A binder for this site on a DUF2510 domain-containing protein from Rhodococcus has to match two kinds of surface at once: a helical face rich in alanine and serine, which offers little to grip, and neighbouring strands that mix backbone hydrogen-bonding groups with nonpolar and charged side chains.

The target sequence is: MAVPLLLGGAGTIWKVRHDPSSAAAEVERASEAREMEAVRLASQQQRQDAERASRAASVPAIEASIKTMADEHAGKGLIDGSIISVTCSPVSGGSTDDLTESTTVFECFAATQDNGDGTKSGYKYHETMNWTTGKATYGLGAP

The starting nanobody is: DVQLVESGGGLVQPGGSLRLSCAASESMDFSRFMAWYRQGPGEQRELVAVIALFDTTGYADSVKGRFTISRDNAKNMVYLLMSNLRPEDTAVYYCNRFVGEPWGQGTQVTVSS

In silico complex, binder last:
């Protein structure tokens, strides 16, 4: 049984009967596929955000590692004073948020004196973290 | 290519202790960071403890004073000693080469109240 075109010819209107269960099944499968893809994309975004958060949360451990090295240097007389704090941040152009970079180069400041005016005196250190292997390189001085 | 195998989890009463172990296929030394993470039901994986350069350690505030990370570089083993366990410590625990892939199967810790 056919439904004719609405534009009609010799005065007869025909309707083509579609199987509504088959059409509904196709719409349902398409809707399910879109929902599954959205879930997969959301899961990928959550994993990426979690890795960025983990890289950022690891910066205190990086700072503590540099402090351990700087404390040893001070005890050996390689630098003057005692270490009161260490602050590390990515060098210009680097980030803990850029997951396309497997490494981040940190510049670190090992403070030996609080000058009382908002500035501190101390020594520069560097550390390069390989996020894939957990292996780091490090040393006294700028990167 | 790197393999990380966690073990030592189990069921424990509140206030109890467990020691988790992680066997790594890569050699370890003082220039390598290793970490323990945990993931509770419906939660994001969170950093719990780090052993960093020169065996410098760091801990999440929620576990500080109760958990101790350590390692044996000669055996390629990392440990997490957990003391005074609480129901909120219930999670799957993972070790990792600090952050990111790959992840092992993890080891389940259940603290039953």
């Amino acid at each position: 049984m056919a439904v004719p075109l609405l534009l009609g010819g010799a005065g007869t209107i025909w309707k083509v009967r579609h199987d509504p269960s088959s059409a509904a099944a196709e719409v349902e499968r398409a809707s399910e596929a879109r929902e599954m893809e959205a879930v997969r994309l959301a899961s990928q975004q959550q994993r990426q955000d979690a890795e960025r958060a983990s890289r950022a949360a690891s910066v205190p451990a990086i700072e503590a590692s540099i402090k351990t090295m700087a404390d040893e240097h001070a005890g050996k007389g390689l630098i003057d004073g005692s270490i009161i704090s260490v602050t590390c941040s990515p060098v210009s152009g680097g980030s803990t948020d850029d997951l396309t970079e497997s490494t981040t180069v940190f510049e670190c400041f090992a403070a030996t004196q609080d000058n009382g005016d908002g500035t501190k005196s101390g020594y520069k250190y560097h550390e390069t973290m390989n996020w894939t292997t957990g292996k780091a390189t490090y040393g006294l001085g700028a990167p | 290519d790197v393999q990380l195998v966690e073990s030592g989890g189990g069921l424990v009463q509140p206030g109890g202790s467990l020691r988790l172990s992680c066997a790594a296929s890569e050699s370890m030394d003082f220039s390598r960071f290793m970490a323990w993470y945990r993931q509770g039901p419906g939660e994001q994986r969170e950093l719990v403890a780090v052993i960093a350069l020169f065996d410098t350690t760091g801990y999440a505030d929620s576990v500080k004073g109760r958990f101790t990370i350590s390692r044996d570089n000669a055996k390629n083993m990392v440990y997490l000693l957990m003391s005074n366990l609480r129901p909120e410590d219930t999670a799957v625990y993972y070790c990792n080469r600090f952050v990111g892939e790959p992840w092992g199967q993890g080891t389940q810790v259940t603290v039953s109240s």

All structures here are generated by a model, and all binding effects are predicted from them, not measured. Numbering is sequential along each chain, with no antibody scheme.

At the start, the binder's CDR1 lies along a target strand, CDR2 spans helix and strand, and CDR3 reaches the loop around target Trp131.

Will the target be bound less tightly after Ser31→Asp + Phe98→Leu? No, it is predicted to be bound more tightly, and this becomes the working design. In CDR1, Asp31 keeps the backbone hydrogen bond to target Ala136 and adds a salt bridge to target Lys135. In CDR3, Leu98 trades the phenylalanine's contact with target Ser58 for target Met129 and Trp131, while binder Val99 gains a backbone hydrogen bond to that tryptophan. Both charge pairing and better-matched nonpolar packing could contribute.

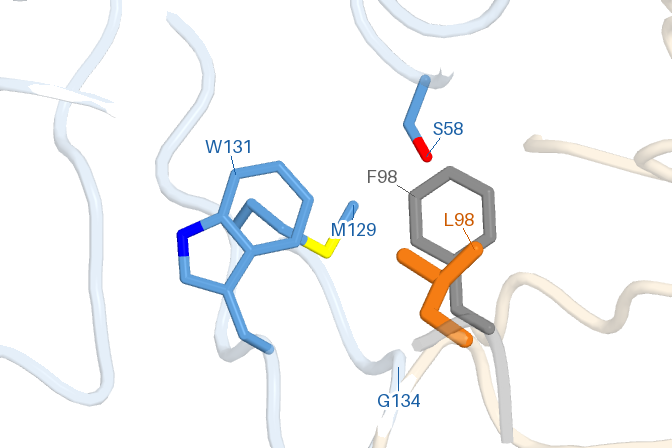
Phe98→Leu near target Ser58, Met129 and Trp131, with the old side chain gray, the new one orange and target residues blue. The close-ups each come from a single predicted structure, whose polar contacts are dashed; the description keeps to bonds found in a majority of the models.

Does Phe33→Leu + Phe54→Trp strengthen, weaken or preserve binding, at a best estimate? It weakens it greatly, by this prediction, and is dropped. Binder Phe33 normally rests against target Ala61, Ile62 and Met129, and binder Phe54 against target Thr68, Met69 and Tyr138. The variant cannot be placed reliably, so no new contacts explain the loss. Shrinking one aromatic side chain while enlarging the other may spoil the fit.

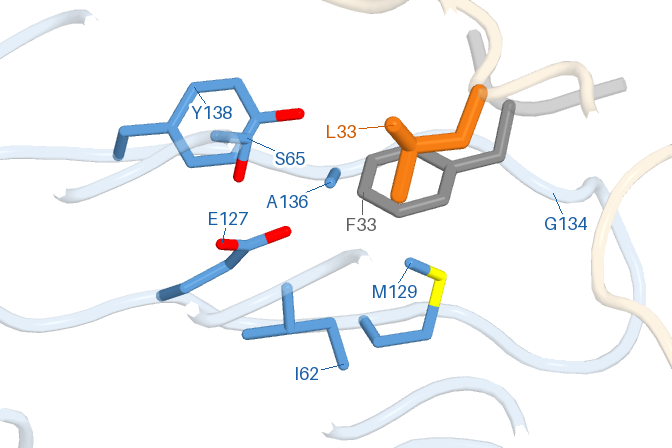
Phe33→Leu among target Ile62, Met129, Gly134 and Ala136.

What happens to affinity when Phe33→Leu + Leu53→Ser is introduced? Predicted affinity falls sharply, so the working design stands. Binder Leu33 keeps the backbone hydrogen bond to target Gly134 but no longer reaches Ala61 and Ile62 on the target helix. In CDR2, Ser53 bonds through its backbone to target Ser65 but gives up leucine's packing against that residue and target Ala136. Together, the smaller side chains probably leave the space between helix and strands underfilled.

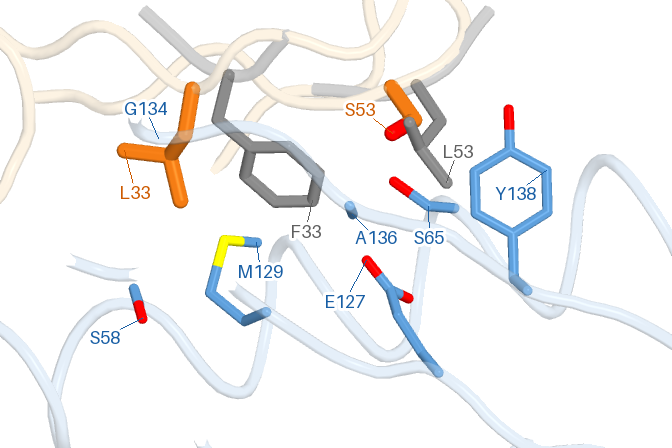
Phe33→Leu + Leu53→Ser beside target Ser65, Met129, Ala136 and Tyr138.

Is the target held less tightly after Phe30→Tyr + Thr56→Leu? Yes, far less tightly in the model, and neither change is kept. Binder Phe30 only grazes target Tyr138, while binder Thr56 lies against target Ala64 and Ser65 and hydrogen-bonds to target Thr68. Leucine lacks that hydroxyl and may crowd the helix, but without a trustworthy structure for the variant this is conjecture.

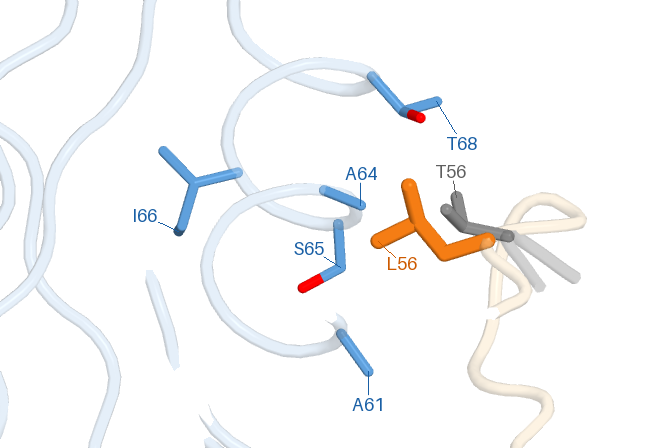
Thr56→Leu, laid onto the earlier design's pose, near target Ala64, Ser65 and Thr68.

Should Asp29→Trp + Asp31→Tyr be expected to strengthen, weaken or preserve binding? It weakens computed binding severely, and both aspartates stay. Each of these CDR1 residues forms a salt bridge with target Lys135 in the working design. Afterwards, binder Tyr31 merely leans on the lysine and binder Trp29 finds no lasting partner. The nanobody shifts, losing backbone hydrogen bonds to target Gly134 and Ala136, which suggests that the acidic pair helps align the loop with the strand.

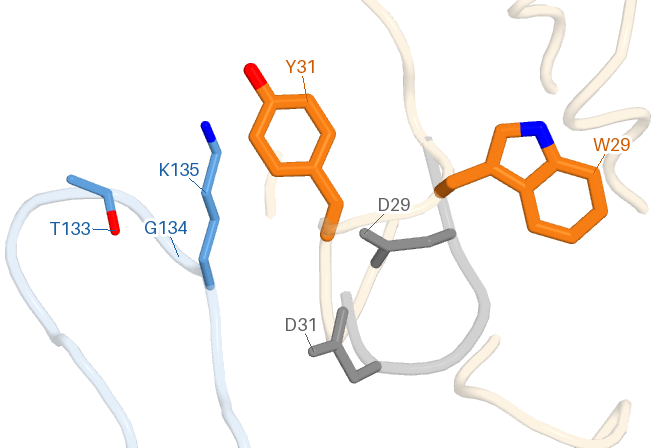
Asp29→Trp + Asp31→Tyr near target Thr133, Gly134 and Lys135, with the old binder laid onto the new pose.

How does affinity respond to Leu53→Pro + Thr56→Lys? Modelled affinity drops steeply, and the pair is discarded. In CDR2, Pro53 still touches target Ser65 and Tyr138 but loses target Ala136. Binder Lys56 lies against target Ala64 and Thr68 without threonine's hydrogen bond. Proline may constrain the loop unfavorably, and a long, charged lysine may suit this uncharged patch poorly.

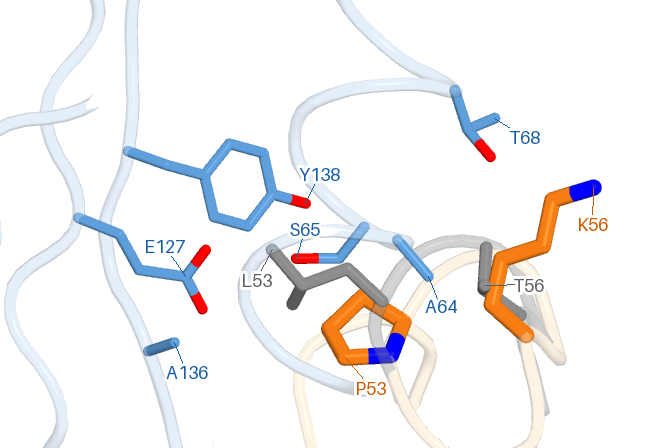
Leu53→Pro + Thr56→Lys beside target Ala64, Ser65, Thr68 and Tyr138.

Will Asp29→Trp + Asp31→Asn loosen the hold on the target? Yes, the predicted hold is much looser, so nothing carries forward. Asparagine resembles aspartate in shape, but these changes remove both CDR1 charges that pair with target Lys135. Lost attraction is a plausible cause, though no dependable pose emerges to support it.

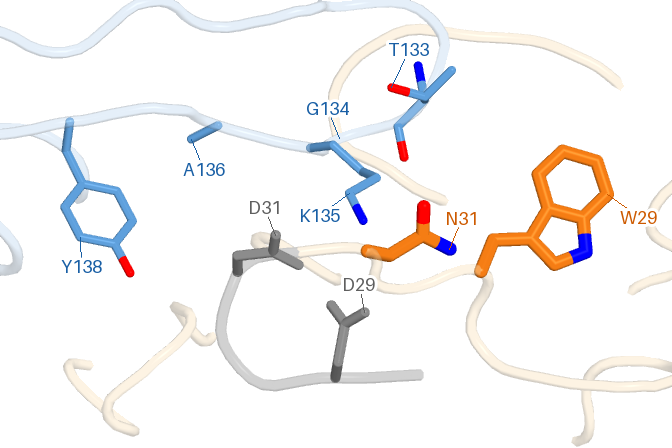
Asp29→Trp + Asp31→Asn, laid onto the earlier design's pose, near target Lys135 and Ala136.

What is the best estimate for Arg32→Tyr + Leu53→Gly: stronger, weaker or unchanged binding? Much weaker, by computation, and the design is set aside. In CDR1, Tyr32 removes a positive charge near target Lys135 but also arginine's hydrogen bond to the backbone of target Thr133. Binder Gly53 makes backbone hydrogen bonds to target Ser65 and Tyr138, yet has no side chain to replace leucine's packing. Those bonds and the charge relief apparently cannot offset the losses.

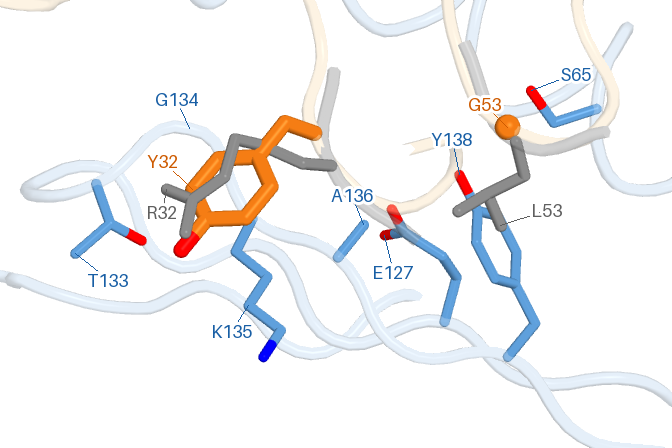
Arg32→Tyr + Leu53→Gly with target Ser65, Thr133, Lys135 and Tyr138.

What becomes of affinity with Arg32→Glu + Arg97→Met? It is predicted to fall a long way, and the working design is unchanged. The binder's two arginines hydrogen-bond to the target backbone at Thr133 and Thr132, respectively, and both bonds disappear. Binder Glu32 touches target Lys135 without forming a salt bridge, while Met97 in CDR3 hardly reaches target Thr133. Removing both donors probably leaves this target loop poorly secured.

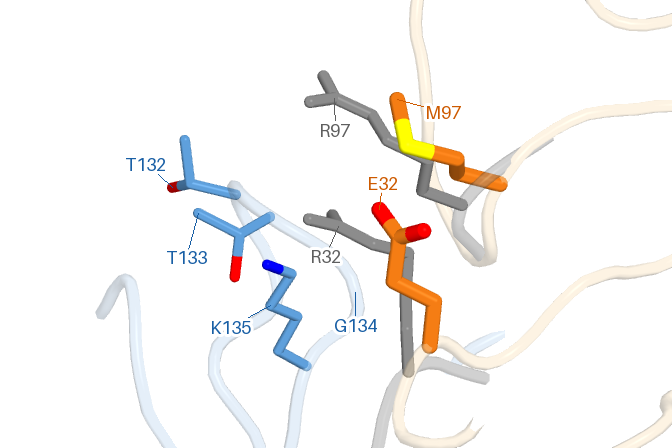
Arg32→Glu + Arg97→Met beside target Thr132, Thr133 and Lys135.

Will the target be bound less tightly after Arg32→Thr + Gly58→Ser? No, the model has it bound more tightly, and both changes enter the working design. Binder Thr32 only brushes target Thr133, Gly134 and Lys135, giving up a hydrogen bond but removing the like charge beside the lysine. In CDR2, the new serine meets target Ala61, where glycine has no steady contact. Reduced repulsion, added packing or both may account for the gain.

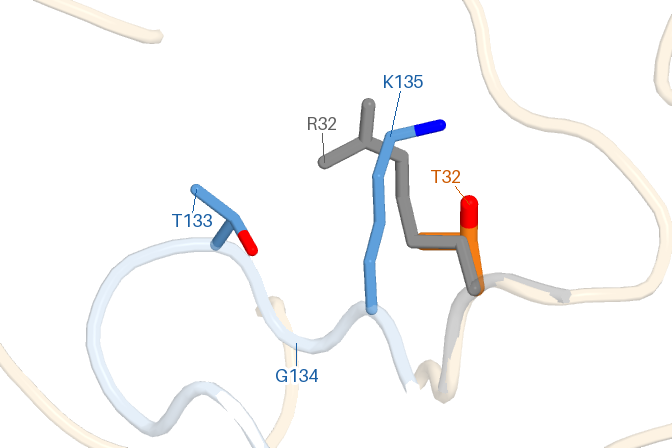
Arg32→Thr next to target Thr133, Gly134 and Lys135.

Is Leu53→Gly + Leu98→Trp likely to strengthen, weaken or preserve binding? It weakens predicted binding greatly, and both leucines remain. Binder Trp98 keeps leucine's partners and adds target Ser54 and Arg55, but binder Gly53 again exchanges packing for backbone bonding alone. Binder Phe33 also loses target Ala61, and framework Tyr37 loses target Ser54. A gap at the glycine or crowding by the tryptophan could be responsible.

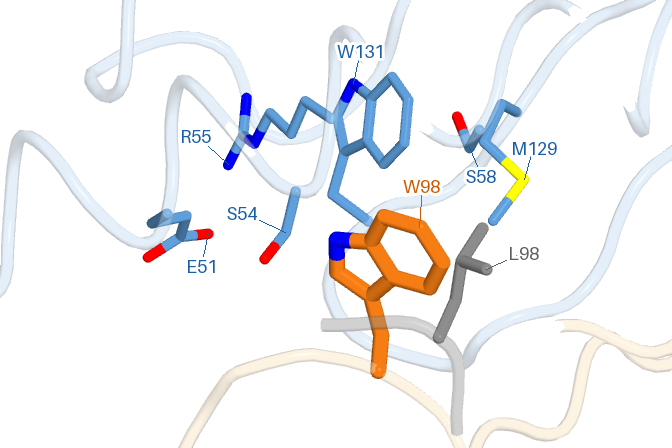
Leu98→Trp among target Ser54, Arg55, Ser58, Met129 and Trp131.

What happens to affinity when the binder takes Leu53→His + Phe54→Trp? Computed affinity holds about steady, and the pair is not adopted. Binder His53 preserves packing against target Ser65 and Tyr138 and hydrogen-bonds to target Ser65 and Glu127. Binder Trp54 exchanges target Tyr138 for target Glu72, while binder Asp31 loses its salt bridge and bonds to that tyrosine. Gains and losses seem to cancel, with histidine large enough to stand in for leucine.

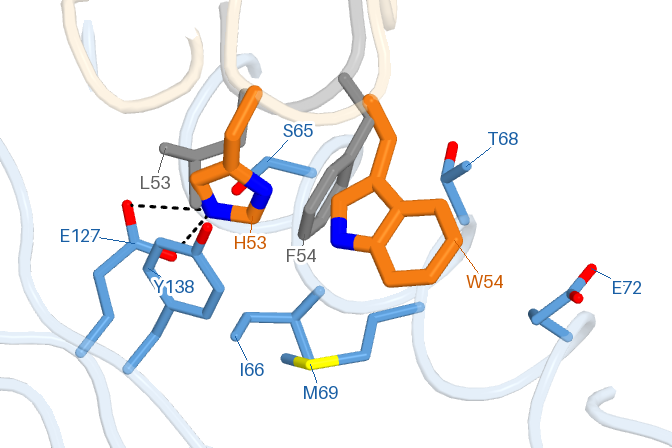
Leu53→His + Phe54→Trp near target Ser65, Met69, Glu72, Glu127 and Tyr138.

Does Leu53→His + Gly100→Pro leave the target less tightly bound? No, it is bound about equally tightly in the prediction, and the working design stays. Binder His53 again hydrogen-bonds to target Ser65 and Glu127, and Pro100 gives CDR3 a contact with target Glu51 that glycine lacks. Against this, binder Asp31 loses its salt bridge and binder Leu98 leaves target Met129, which may offset the additions.

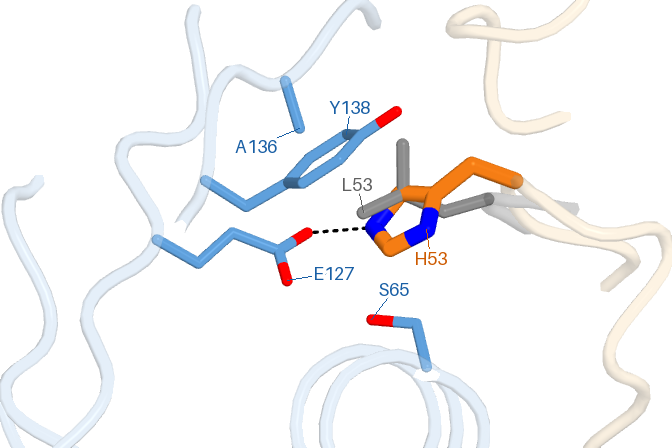
Leu53→His with target Ser65, Glu127, Ala136 and Tyr138.

Would Thr56→Ala + Gly100→Pro strengthen, weaken or preserve binding? It strengthens it, by this prediction, and becomes the working design. Binder Ala56 retains contact with target Ala64 while giving up the hydrogen bond to target Thr68, so that bond appears dispensable. Binder Pro100 again meets target Glu51, and framework Tyr37 hydrogen-bonds to target Ser54, although binder Asp31 loses its salt bridge. Alanine may let CDR2 settle against the helix and proline may stiffen CDR3, but neither is tested alone.

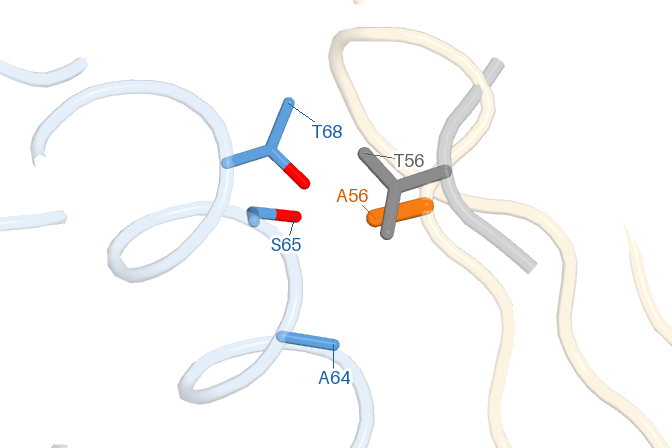
Thr56→Ala beside target Ala64, Ser65 and Thr68.

Where does affinity go with Asp29→Gln + Phe54→Ile? Predicted affinity falls, and the changes are left behind. Neutral Gln29 in the binder barely reaches target Lys135, where aspartate makes a salt bridge. Binder Ile54 keeps target Thr68 and Met69 but loses the phenylalanine's contact with target Tyr138. Either the missing charge or the shorter reach could explain the decline.

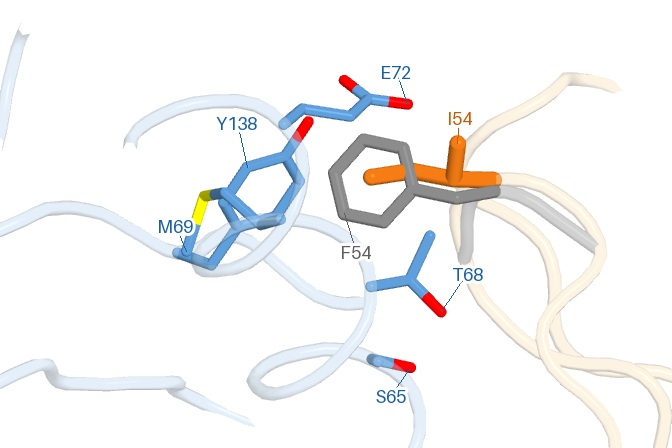
Phe54→Ile near target Thr68, Met69 and Tyr138.

Will the target be held less tightly after Asp31→Asn + Phe54→Tyr? Yes, less tightly as modelled, so the working design stands. Both binder residues keep their contacts and add a hydrogen bond, Asn31 to the backbone of target Ala136 and Tyr54 to target Tyr138. The contacts therefore do not explain the result. Possibly aspartate attracts target Lys135 even without a salt bridge, or the new hydroxyl is costly to remove from water.

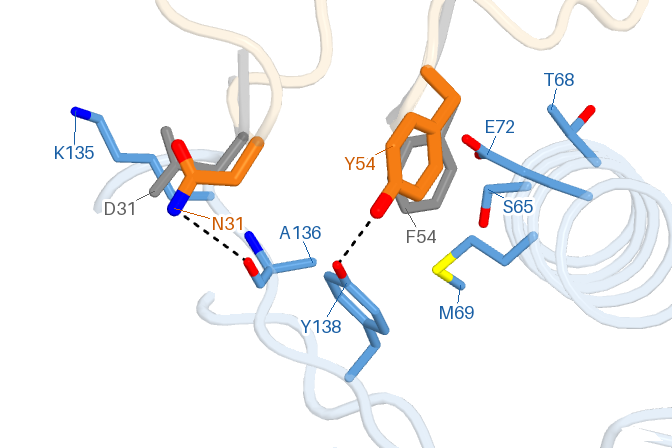
Asp31→Asn + Phe54→Tyr with target Met69, Lys135, Ala136 and Tyr138.

The best design overall carries Ser31→Asp + Arg32→Thr + Thr56→Ala + Gly58→Ser + Phe98→Leu + Gly100→Pro. It is predicted to bind far better than the starting nanobody, with a confidently modelled interface.

Its sequence is: DVQLVESGGGLVQPGGSLRLSCAASESMDFDTFMAWYRQGPGEQRELVAVIALFDATSYADSVKGRFTISRDNAKNMVYLLMSNLRPEDTAVYYCNRLVPEPWGQGTQVTVSS

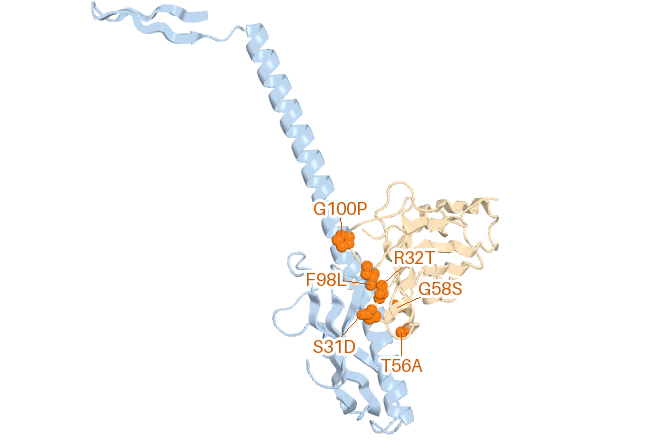
The final complex, with the target pale blue, the binder pale orange and side chains that differ from the start as orange spheres.

The predictions favor a binder that fills the space between the target's helix and strands with substantial side chains: Phe33 against target Ile62 and Met129, Leu53 against target Ser65 and Tyr138, and Phe54 against target Thr68, Met69 and Tyr138. Histidine appears tolerable at binder position 53. Along the strand, they favor backbone hydrogen bonds to target Gly134 and Ala136, with binder aspartates at 29 and 31 and a small neutral residue at 32 near target Lys135. Around this core, the preferred binder has small residues at 56 and 58, arginine at 97 to bond with the target loop's backbone, leucine at 98 and proline at 100.

They disfavor designs that shrink binder Phe33, put glycine, serine or proline at 53, lengthen the side chain at 56, or remove the CDR1 aspartates. Because the changes all come in pairs, each single-position preference is an inference, and extra hydrogen bonds alone do not guarantee better predicted binding.